# Mutating a nanobody against a Mesorhizobium protein

The starting design was a 120-residue nanobody that the model could not place on its target with any confidence. That target was a peptidoglycan binding-like domain-containing protein from an unclassified Mesorhizobium, possibly just one domain of it.

Target sequence: MSAPLTTLPGNANKFKEIVLQVQFAMLAYGYYTGELDGTMNPEMRTGLTKLQSDYNLKVTGTITPETLNALRVVAQ

Starting nanobody: QVQLQESGGGSVQAGGSLRLSCVASGSISSFNKLDWYRQAPGKQRELVAGITSVDRTGYGDFVKGRFTISRDNAKNTVYLQMDSLKPEDTAVYYCAANRLGPGLSPERYWGHGTQVTVSS

Computed backbone of the complex, before any changes:
Amino acid sequence: MSAPLTTLPGNANKFKEIVLQVQFAMLAYGYYTGELDGTMNPEMRTGLTKLQSDYNLKVTGTITPETLNALRVVAQ
Amino acid sequence: QVQLQESGGGSVQAGGSLRLSCVASGSISSFNKLDWYRQAPGKQRELVAGITSVDRTGYGDFVKGRFTISRDNAKNTVYLQMDSLKPEDTAVYYCAANRLGPGLSPERYWGHGTQVTVSS
Repeated sequence: MSAPLTTLPGNANKFKEIVLQVQFAMLAYGYYTGELDGTMNPEMRTGLTKLQSDYNLKVTGTITPETLNALRVVAQ
Repeated sequence: QVQLQESGGGSVQAGGSLRLSCVASGSISSFNKLDWYRQAPGKQRELVAGITSVDRTGYGDFVKGRFTISRDNAKNTVYLQMDSLKPEDTAVYYCAANRLGPGLSPERYWGHGTQVTVSS
């Protein structure tokens, strides 16, 4: 999918932007194949556990500061 | 180790177009993800566009279909076609190249940036 990312109103916008960047990085490294929509989903959670295991991080299935650093995601 | 050099920036009036180029000193086919970022004065650097080794693309929400990222592996170059430019697109634009190195070690390389100025 190459469409522009969607925007959510209010204070959720920052989290959605982080999730989008993580999804894109995970897709680039082969840990995710789903939609680039900025929404946590089961495939993304599964991919995070695999990525965290491969990178010798604490396996949480969630976005952690250590995961962001490993993916070189620029958090805003 | 890998050097990236942007070009194609400059001054343009609102509604105009620019095409940015980023030439790598090594093969771009070795990178998992190639990106354009931008940074305006007093703001944080933000993702504009990215392209993967299998040509999946993504764009920041502010792009609204106005920009297109592409690449030419034979020329070791990634491009950003910028159409319908607005004054708020004024920023330094940076090329970034990302890959997993040996031992699953993430590597990221940045270019030096190119200035884009859009006047009303």

All structures and outcomes here are model predictions, and none was tested experimentally. Each candidate was made from the incumbent, the best design up to that point, and compared with it. Mutations are always in the nanobody, whose three binding loops are CDR1, CDR2 and CDR3. Numbering is sequential along each chain, not by an antibody scheme.

## 1. Methionine in place of Arg56

Arg56, in CDR2, had no assignable contacts in the unsettled starting complex. Methionine there was predicted to be unfavorable for binding. The pose remained uncertain, so contacts could not explain the result, and arginine stayed.

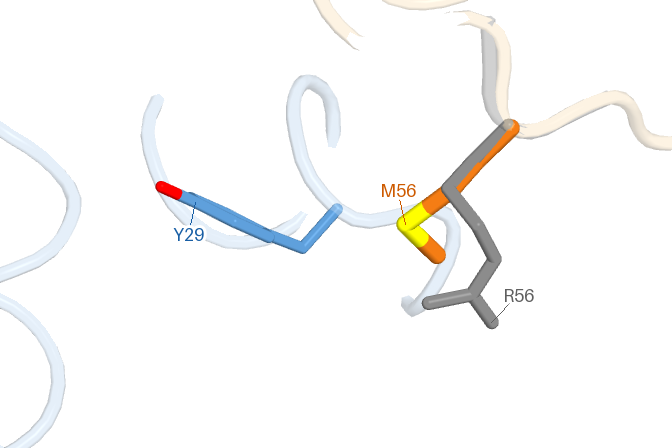
Methionine (orange) in place of Arg56 (gray, from the old binder laid onto the new pose), with target Tyr29 (blue). Only one of the repeated predictions is pictured each time, with dashes for its possible hydrogen bonds; the description keeps to bonds found in a majority of the models.

## 2. Arginine in place of Leu104

Leu104, in CDR3, likewise had no reliable partners. Compared with the incumbent, arginine was predicted to enhance affinity for the target.

A defined pose emerged, with Arg104 lying against target Asp54 and Tyr55 and forming a salt bridge to the aspartate. This charge pairing, impossible for leucine, may have helped locate the loop. The candidate became the incumbent.

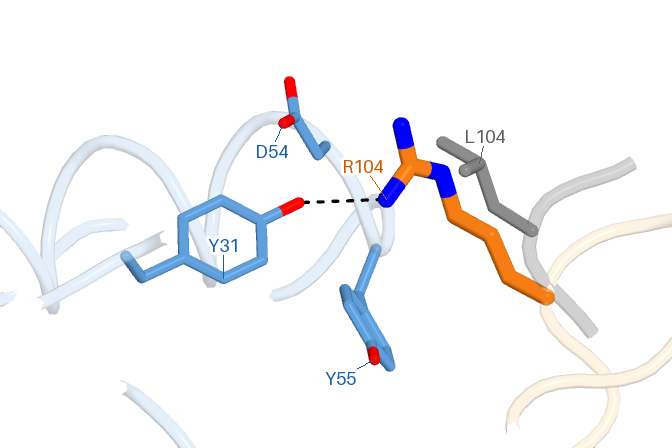
Arginine in place of Leu104, with target Tyr31, Asp54 and Tyr55.

## 3. Asparagine in place of Arg108

Arg108, in CDR3, was hydrogen-bonded to the backbone of target Arg72. The change to asparagine increased the nanobody's predicted affinity.

Asn108 rested against Arg72, and removing a positive charge beside another probably outweighed the lost bond. Meanwhile Arg104 stopped packing against target Asp54, met target Tyr31 and made a backbone hydrogen bond to target Tyr55. Asparagine was carried forward.

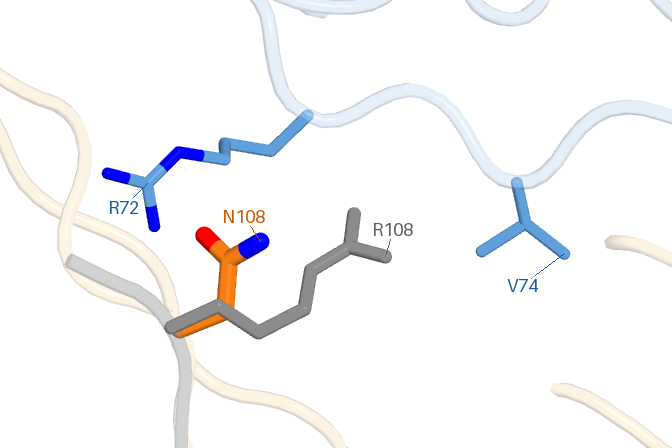
Asparagine in place of Arg108, with target Arg72 and Val74.

## 4. Proline in place of Ser105

Ser105, in CDR3, only grazed target Arg72. The model's verdict on proline was a probable large impairment of binding.

Pro105 found no stable partner, and the pose shifted. Nanobody Lys33 and Asn98 reached target Tyr29 and Leu100 reached target Tyr55, but Leu47 and Thr52 left target Leu20 and Leu27, respectively. Proline restricts the backbone, and in this setting it may have forced an awkward loop shape. Serine stayed.

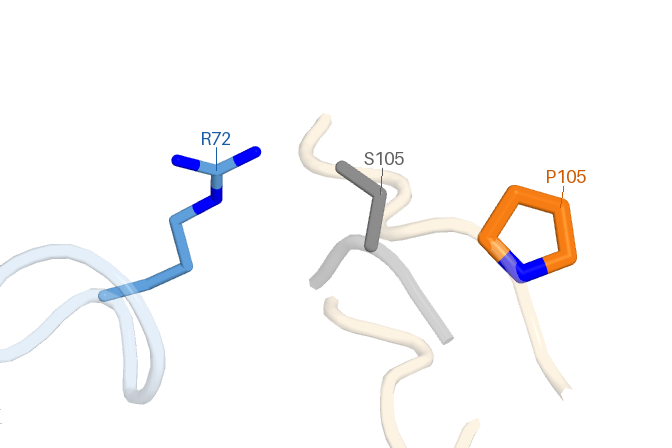
Proline in place of Ser105, with target Arg72.

## 5. Leucine in place of Gly58

Gly58, in CDR2, made only glancing contact with target Phe24 and Leu36. What leucine produced was tighter predicted binding.

Leu58 settled against target Leu20, Gln21 and Phe24, plausibly covering a largely hydrophobic helix surface that glycine had left bare. Nanobody Asp61 gained a backbone hydrogen bond to target Glu17, replacing Glu46 as the like charge nearby. Leu100 gained target Tyr55, while Leu47 and Thr52 lost their contacts with target Leu20 and Leu27. This became the incumbent.

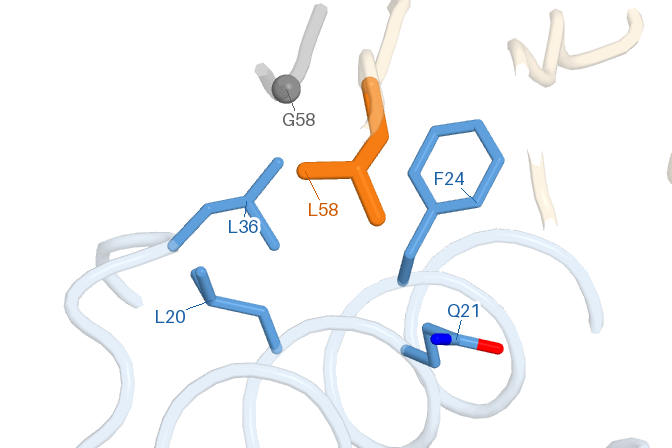
Leucine in place of Gly58, with target Leu20, Gln21, Phe24 and Leu36.

## 6. Tyrosine in place of Gly50

Gly50, also in CDR2, just brushed target Phe24. The tyrosine variant's affinity was estimated to be far lower than the incumbent's.

The model could no longer settle on a pose. A likely explanation is that the space beside Phe24 could not hold an aromatic ring. Glycine was retained.

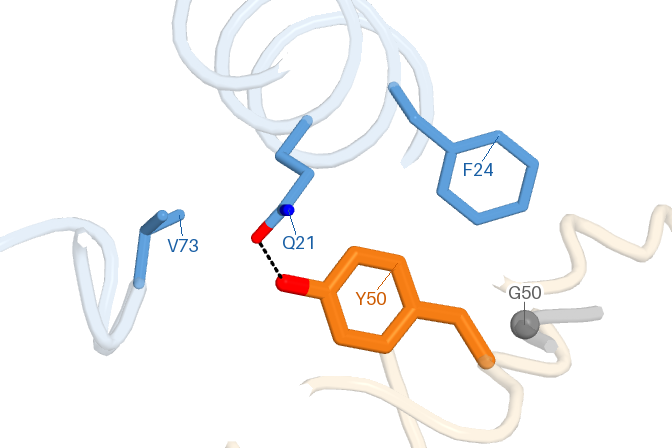
Tyrosine in place of Gly50, with target Gln21, Phe24 and Val73.

## 7. Lysine in place of Leu100 and proline in place of Ser105

In CDR3, Leu100 lay against target Tyr29, Tyr55 and Leu71, while Ser105 by now had no lasting contact. Together, the mutations were predicted to be favorable for binding.

Lys100 packed against target Tyr29 and hydrogen-bonded to its backbone, and Pro105 sat on target Tyr55 and Ala70. Neighboring Pro106 gained contact with Tyr29 and a backbone hydrogen bond to target Arg72, although Gly101 lost its bond to Tyr55.

Proline had fared badly in candidate 4, before Leu58 and Lys100 were present, so its effect apparently depended on context. Perhaps replacing Leu100 freed room on Tyr55. Neither mutation could be credited alone, and both were carried forward.

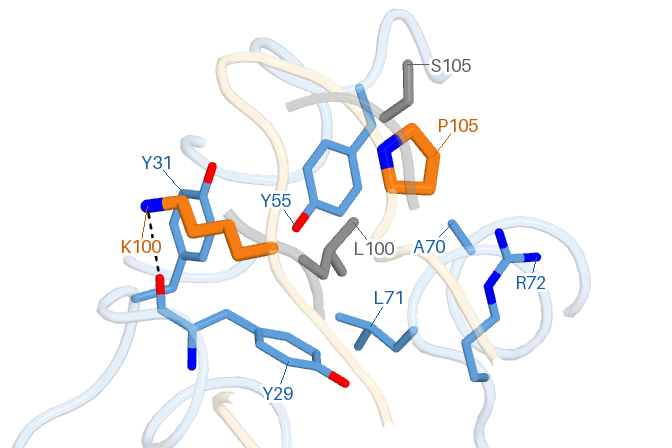
Lysine in place of Leu100 and proline in place of Ser105, with target Tyr29, Tyr55, Ala70 and Arg72 among the residues drawn.

## 8. Asparagine in place of Gly50 and serine in place of Asn108

Gly50 still skimmed target Phe24, and Asn108 leaned on target Arg72. Relative to the incumbent, this pair was predicted to reduce affinity.

Asn50 pressed against Phe24 and Ser108 stayed on Arg72. These contacts did not explain the decline or show which mutation caused it. Neither was kept.

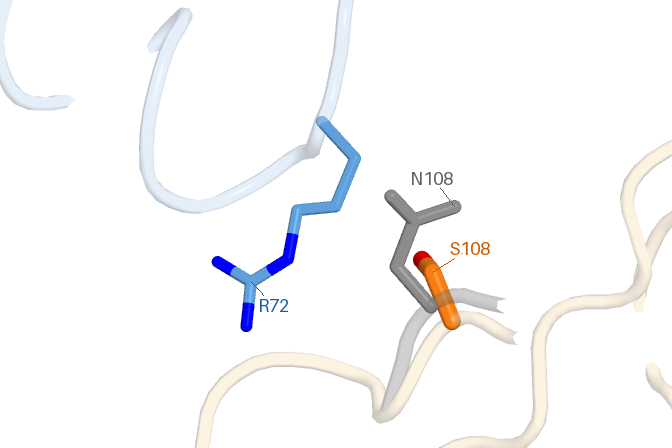
Serine in place of Asn108, with target Arg72.

## 9. Glutamate in place of Asn98

Asn98, in CDR3, packed against target Tyr29. Changing it to glutamate sharply decreased the nanobody's predicted affinity.

Glu98 formed a hydrogen bond to Tyr29, but Lys100 lost its bond to that residue's backbone. Framework residues Tyr37 and Asp61 also lost packing against target Val74 and Glu17, respectively. The longer, charged side chain seemingly disturbed more than its new bond repaid, and asparagine stayed.

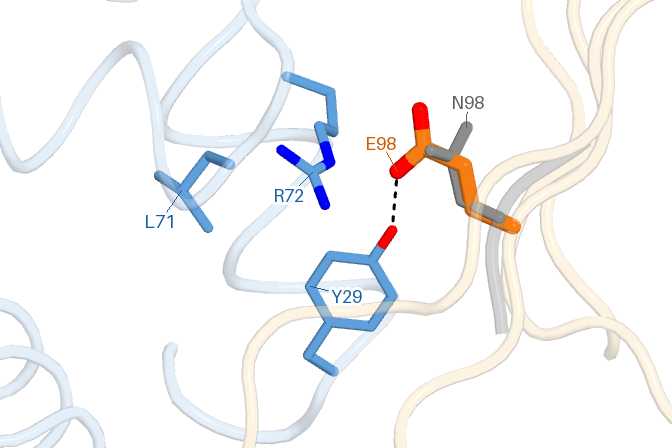
Glutamate in place of Asn98, with target Tyr29, Leu71 and Arg72.

## 10. Methionine in place of Gly103

Gly103, in CDR3, lightly touched target Asp54 and Tyr55. For predicted binding, methionine was a probable wash.

Met103 lay against Asp54, but a charged carboxylate offers little to a hydrophobic side chain, which may be why nothing was gained. The incumbent stood.

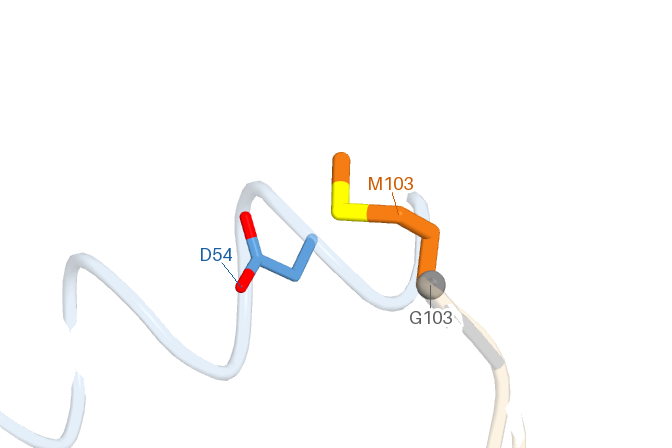
Methionine in place of Gly103, with target Asp54.

## 11. Histidine in place of Asn98

This mutation again replaced the asparagine resting on target Tyr29. Histidine produced weaker binding in the model.

His98 kept that contact and Lys100 gained target Tyr31, but Lys33 came off Tyr29 and Pro105 came off target Tyr55. As with glutamate, Lys100 lost its hydrogen bond to the Tyr29 backbone. Both larger residues therefore appeared to upset the arrangement around this tyrosine, and Asn98 remained.

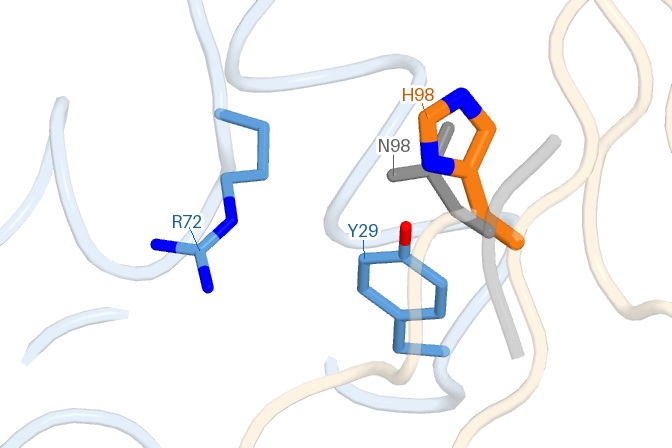
Histidine in place of Asn98, with target Tyr29 and Arg72.

## 12. Glycine in place of Thr52

Thr52, in CDR2, sat against target Phe24 and Ala28. The glycine variant's affinity was estimated to be close to the incumbent's.

Gly52 scarcely reached Phe24. Nanobody Asn32 lost its hydrogen bond to the backbone of target Ala28, while Tyr37 gained one to the backbone of target Val74, so losses and gains may have balanced. Threonine stayed.

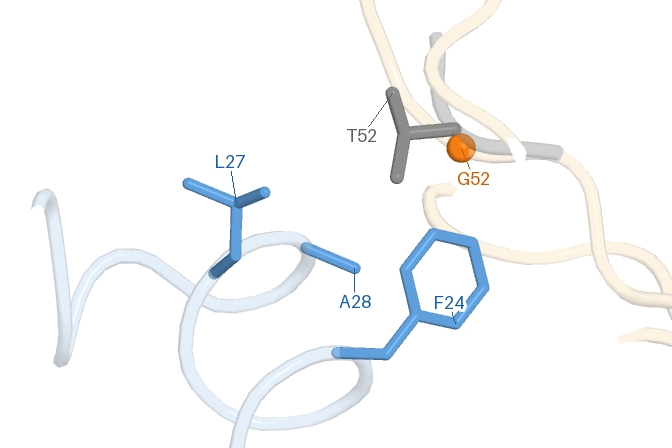
Glycine in place of Thr52, with target Phe24, Leu27 and Ala28.

## 13. Aspartate in place of Gly50

Gly50 was still in marginal contact with target Phe24. Aspartate was predicted to be roughly neutral for binding.

Asp50 packed against Phe24, and nanobody Tyr37 again bonded to the backbone of target Val74. The position evidently had room for a small side chain, even though tyrosine had failed earlier. With no clear benefit, the mutation was not adopted.

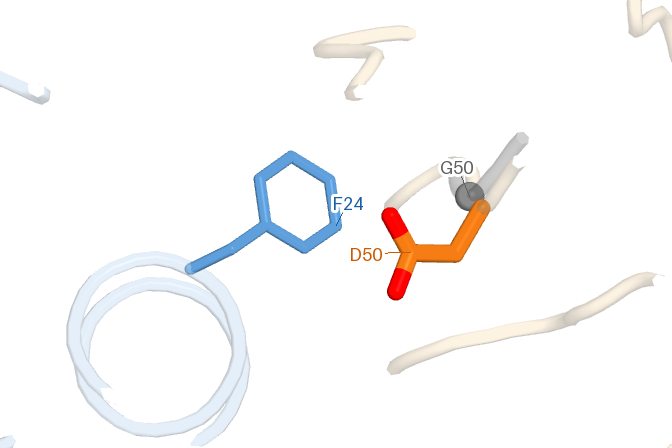
Aspartate in place of Gly50, with target Phe24.

## 14. Isoleucine in place of Leu58

Leu58 covered target Leu20, Gln21 and Phe24. Compared with the incumbent, its isomer isoleucine was predicted to lower affinity.

Ile58 touched the same residues, but nanobody Asp61 lost its packing against target Glu17. Isoleucine branches closer to the backbone, so shape probably mattered here as well as hydrophobicity. Leucine was kept.

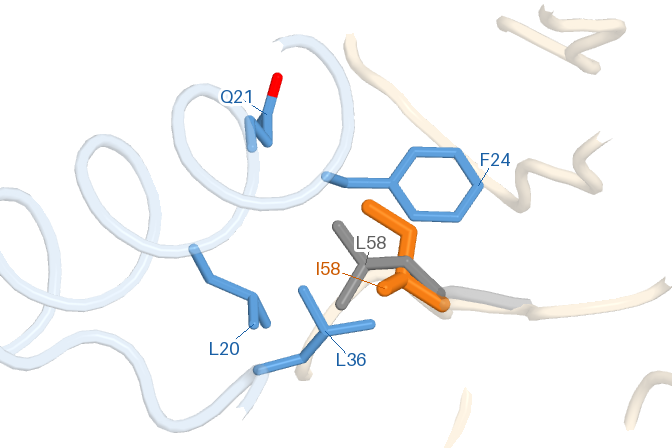
Isoleucine in place of Leu58, with target Leu20, Gln21, Phe24 and Leu36.

## 15. Aspartate in place of Thr57

Thr57, in CDR2, only grazed target Phe24 and Leu36. The change to aspartate did not appreciably alter predicted affinity.

Asp57 remained just as peripheral, which likely explains the tolerance, although nanobody Asn98 picked up contact with target Arg72. The incumbent was unchanged.

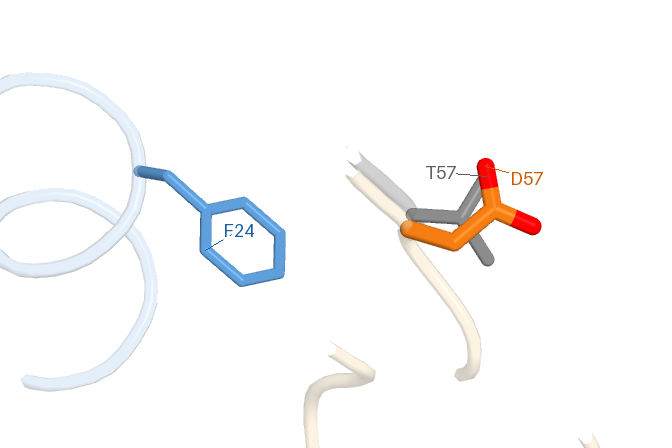
Aspartate in place of Thr57, with target Phe24.

## 16. Methionine in place of Asn32 and isoleucine in place of Lys100

Asn32, in CDR1, lay against target Ala28 and Tyr29 and hydrogen-bonded to the Ala28 backbone. Lys100 packed on Tyr29 and bonded to its backbone. The model judged the pair a probable impairment of binding.

Met32 touched Tyr29 and Ile100 touched Tyr29 and target Tyr55, but both hydrogen bonds disappeared. Pro105 left target Tyr55 and Ala70, while Pro106 traded Tyr29 for Ala70 and target Arg72. Lost polar contacts and displaced prolines may both have contributed, though the mutations' effects could not be separated. Neither was kept.

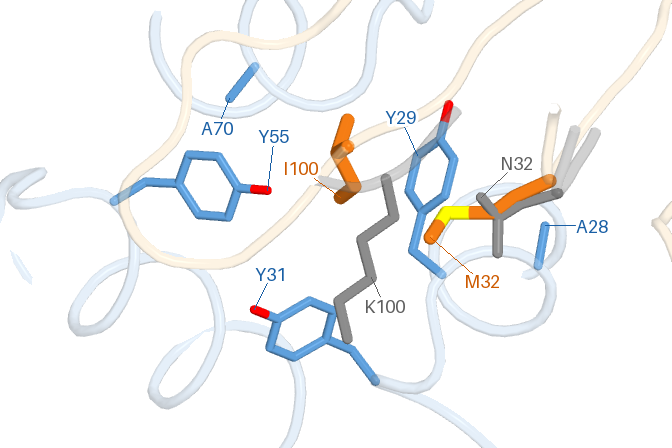
Methionine in place of Asn32 and isoleucine in place of Lys100, with target Ala28, Tyr29, Tyr31, Tyr55 and Ala70.

## The best design

Candidate 7 was the best overall, carrying Leu58, Lys100, Pro105, Arg104 and Asn108. It had a confidently modelled interface and was predicted to bind far better than the starting design.

Final nanobody: QVQLQESGGGSVQAGGSLRLSCVASGSISSFNKLDWYRQAPGKQRELVAGITSVDRTLYGDFVKGRFTISRDNAKNTVYLQMDSLKPEDTAVYYCAANRKGPGRPPENYWGHGTQVTVSS

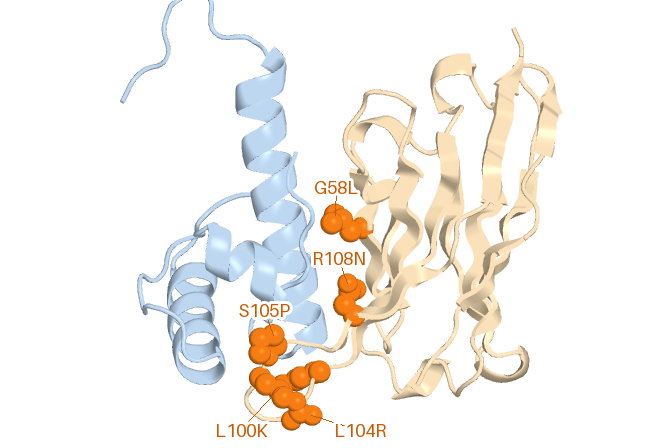
The final complex, with the target pale blue, the nanobody pale orange and side chains that differ from the start as orange spheres.

## What the target wants from a binder

The predictions favored covering the target's helical surface from Leu20 to Tyr29. Leucine at nanobody position 58 suited the Leu20, Gln21 and Phe24 patch better than glycine or isoleucine. Target Tyr29 was a hub for nanobody Asn32, Lys33, Asn98, Lys100 and Pro106, where the model preferred compact asparagine at 98 and side chains at 32 and 100, changed together, that could hydrogen-bond to the target backbone.

Pro105 and Pro106 covered target Tyr55, though proline at 105 was favored only in the design with Leu58 and Lys100. Beside target Arg72, neutral asparagine at 108 was preferred to arginine. Arg104 helped establish a pose but was not among the final contacts. Framework residues Tyr37, Gln44, Leu47 and Asp61 extended the interface to target Val74, Gln76, Gln21 and Glu17, respectively.

The mutations tried at 52, 57 and 103 made little predicted difference. The predictions argued against a bulky ring at 50, larger residues at 98, and any new contact that came at the expense of the network around target Tyr29.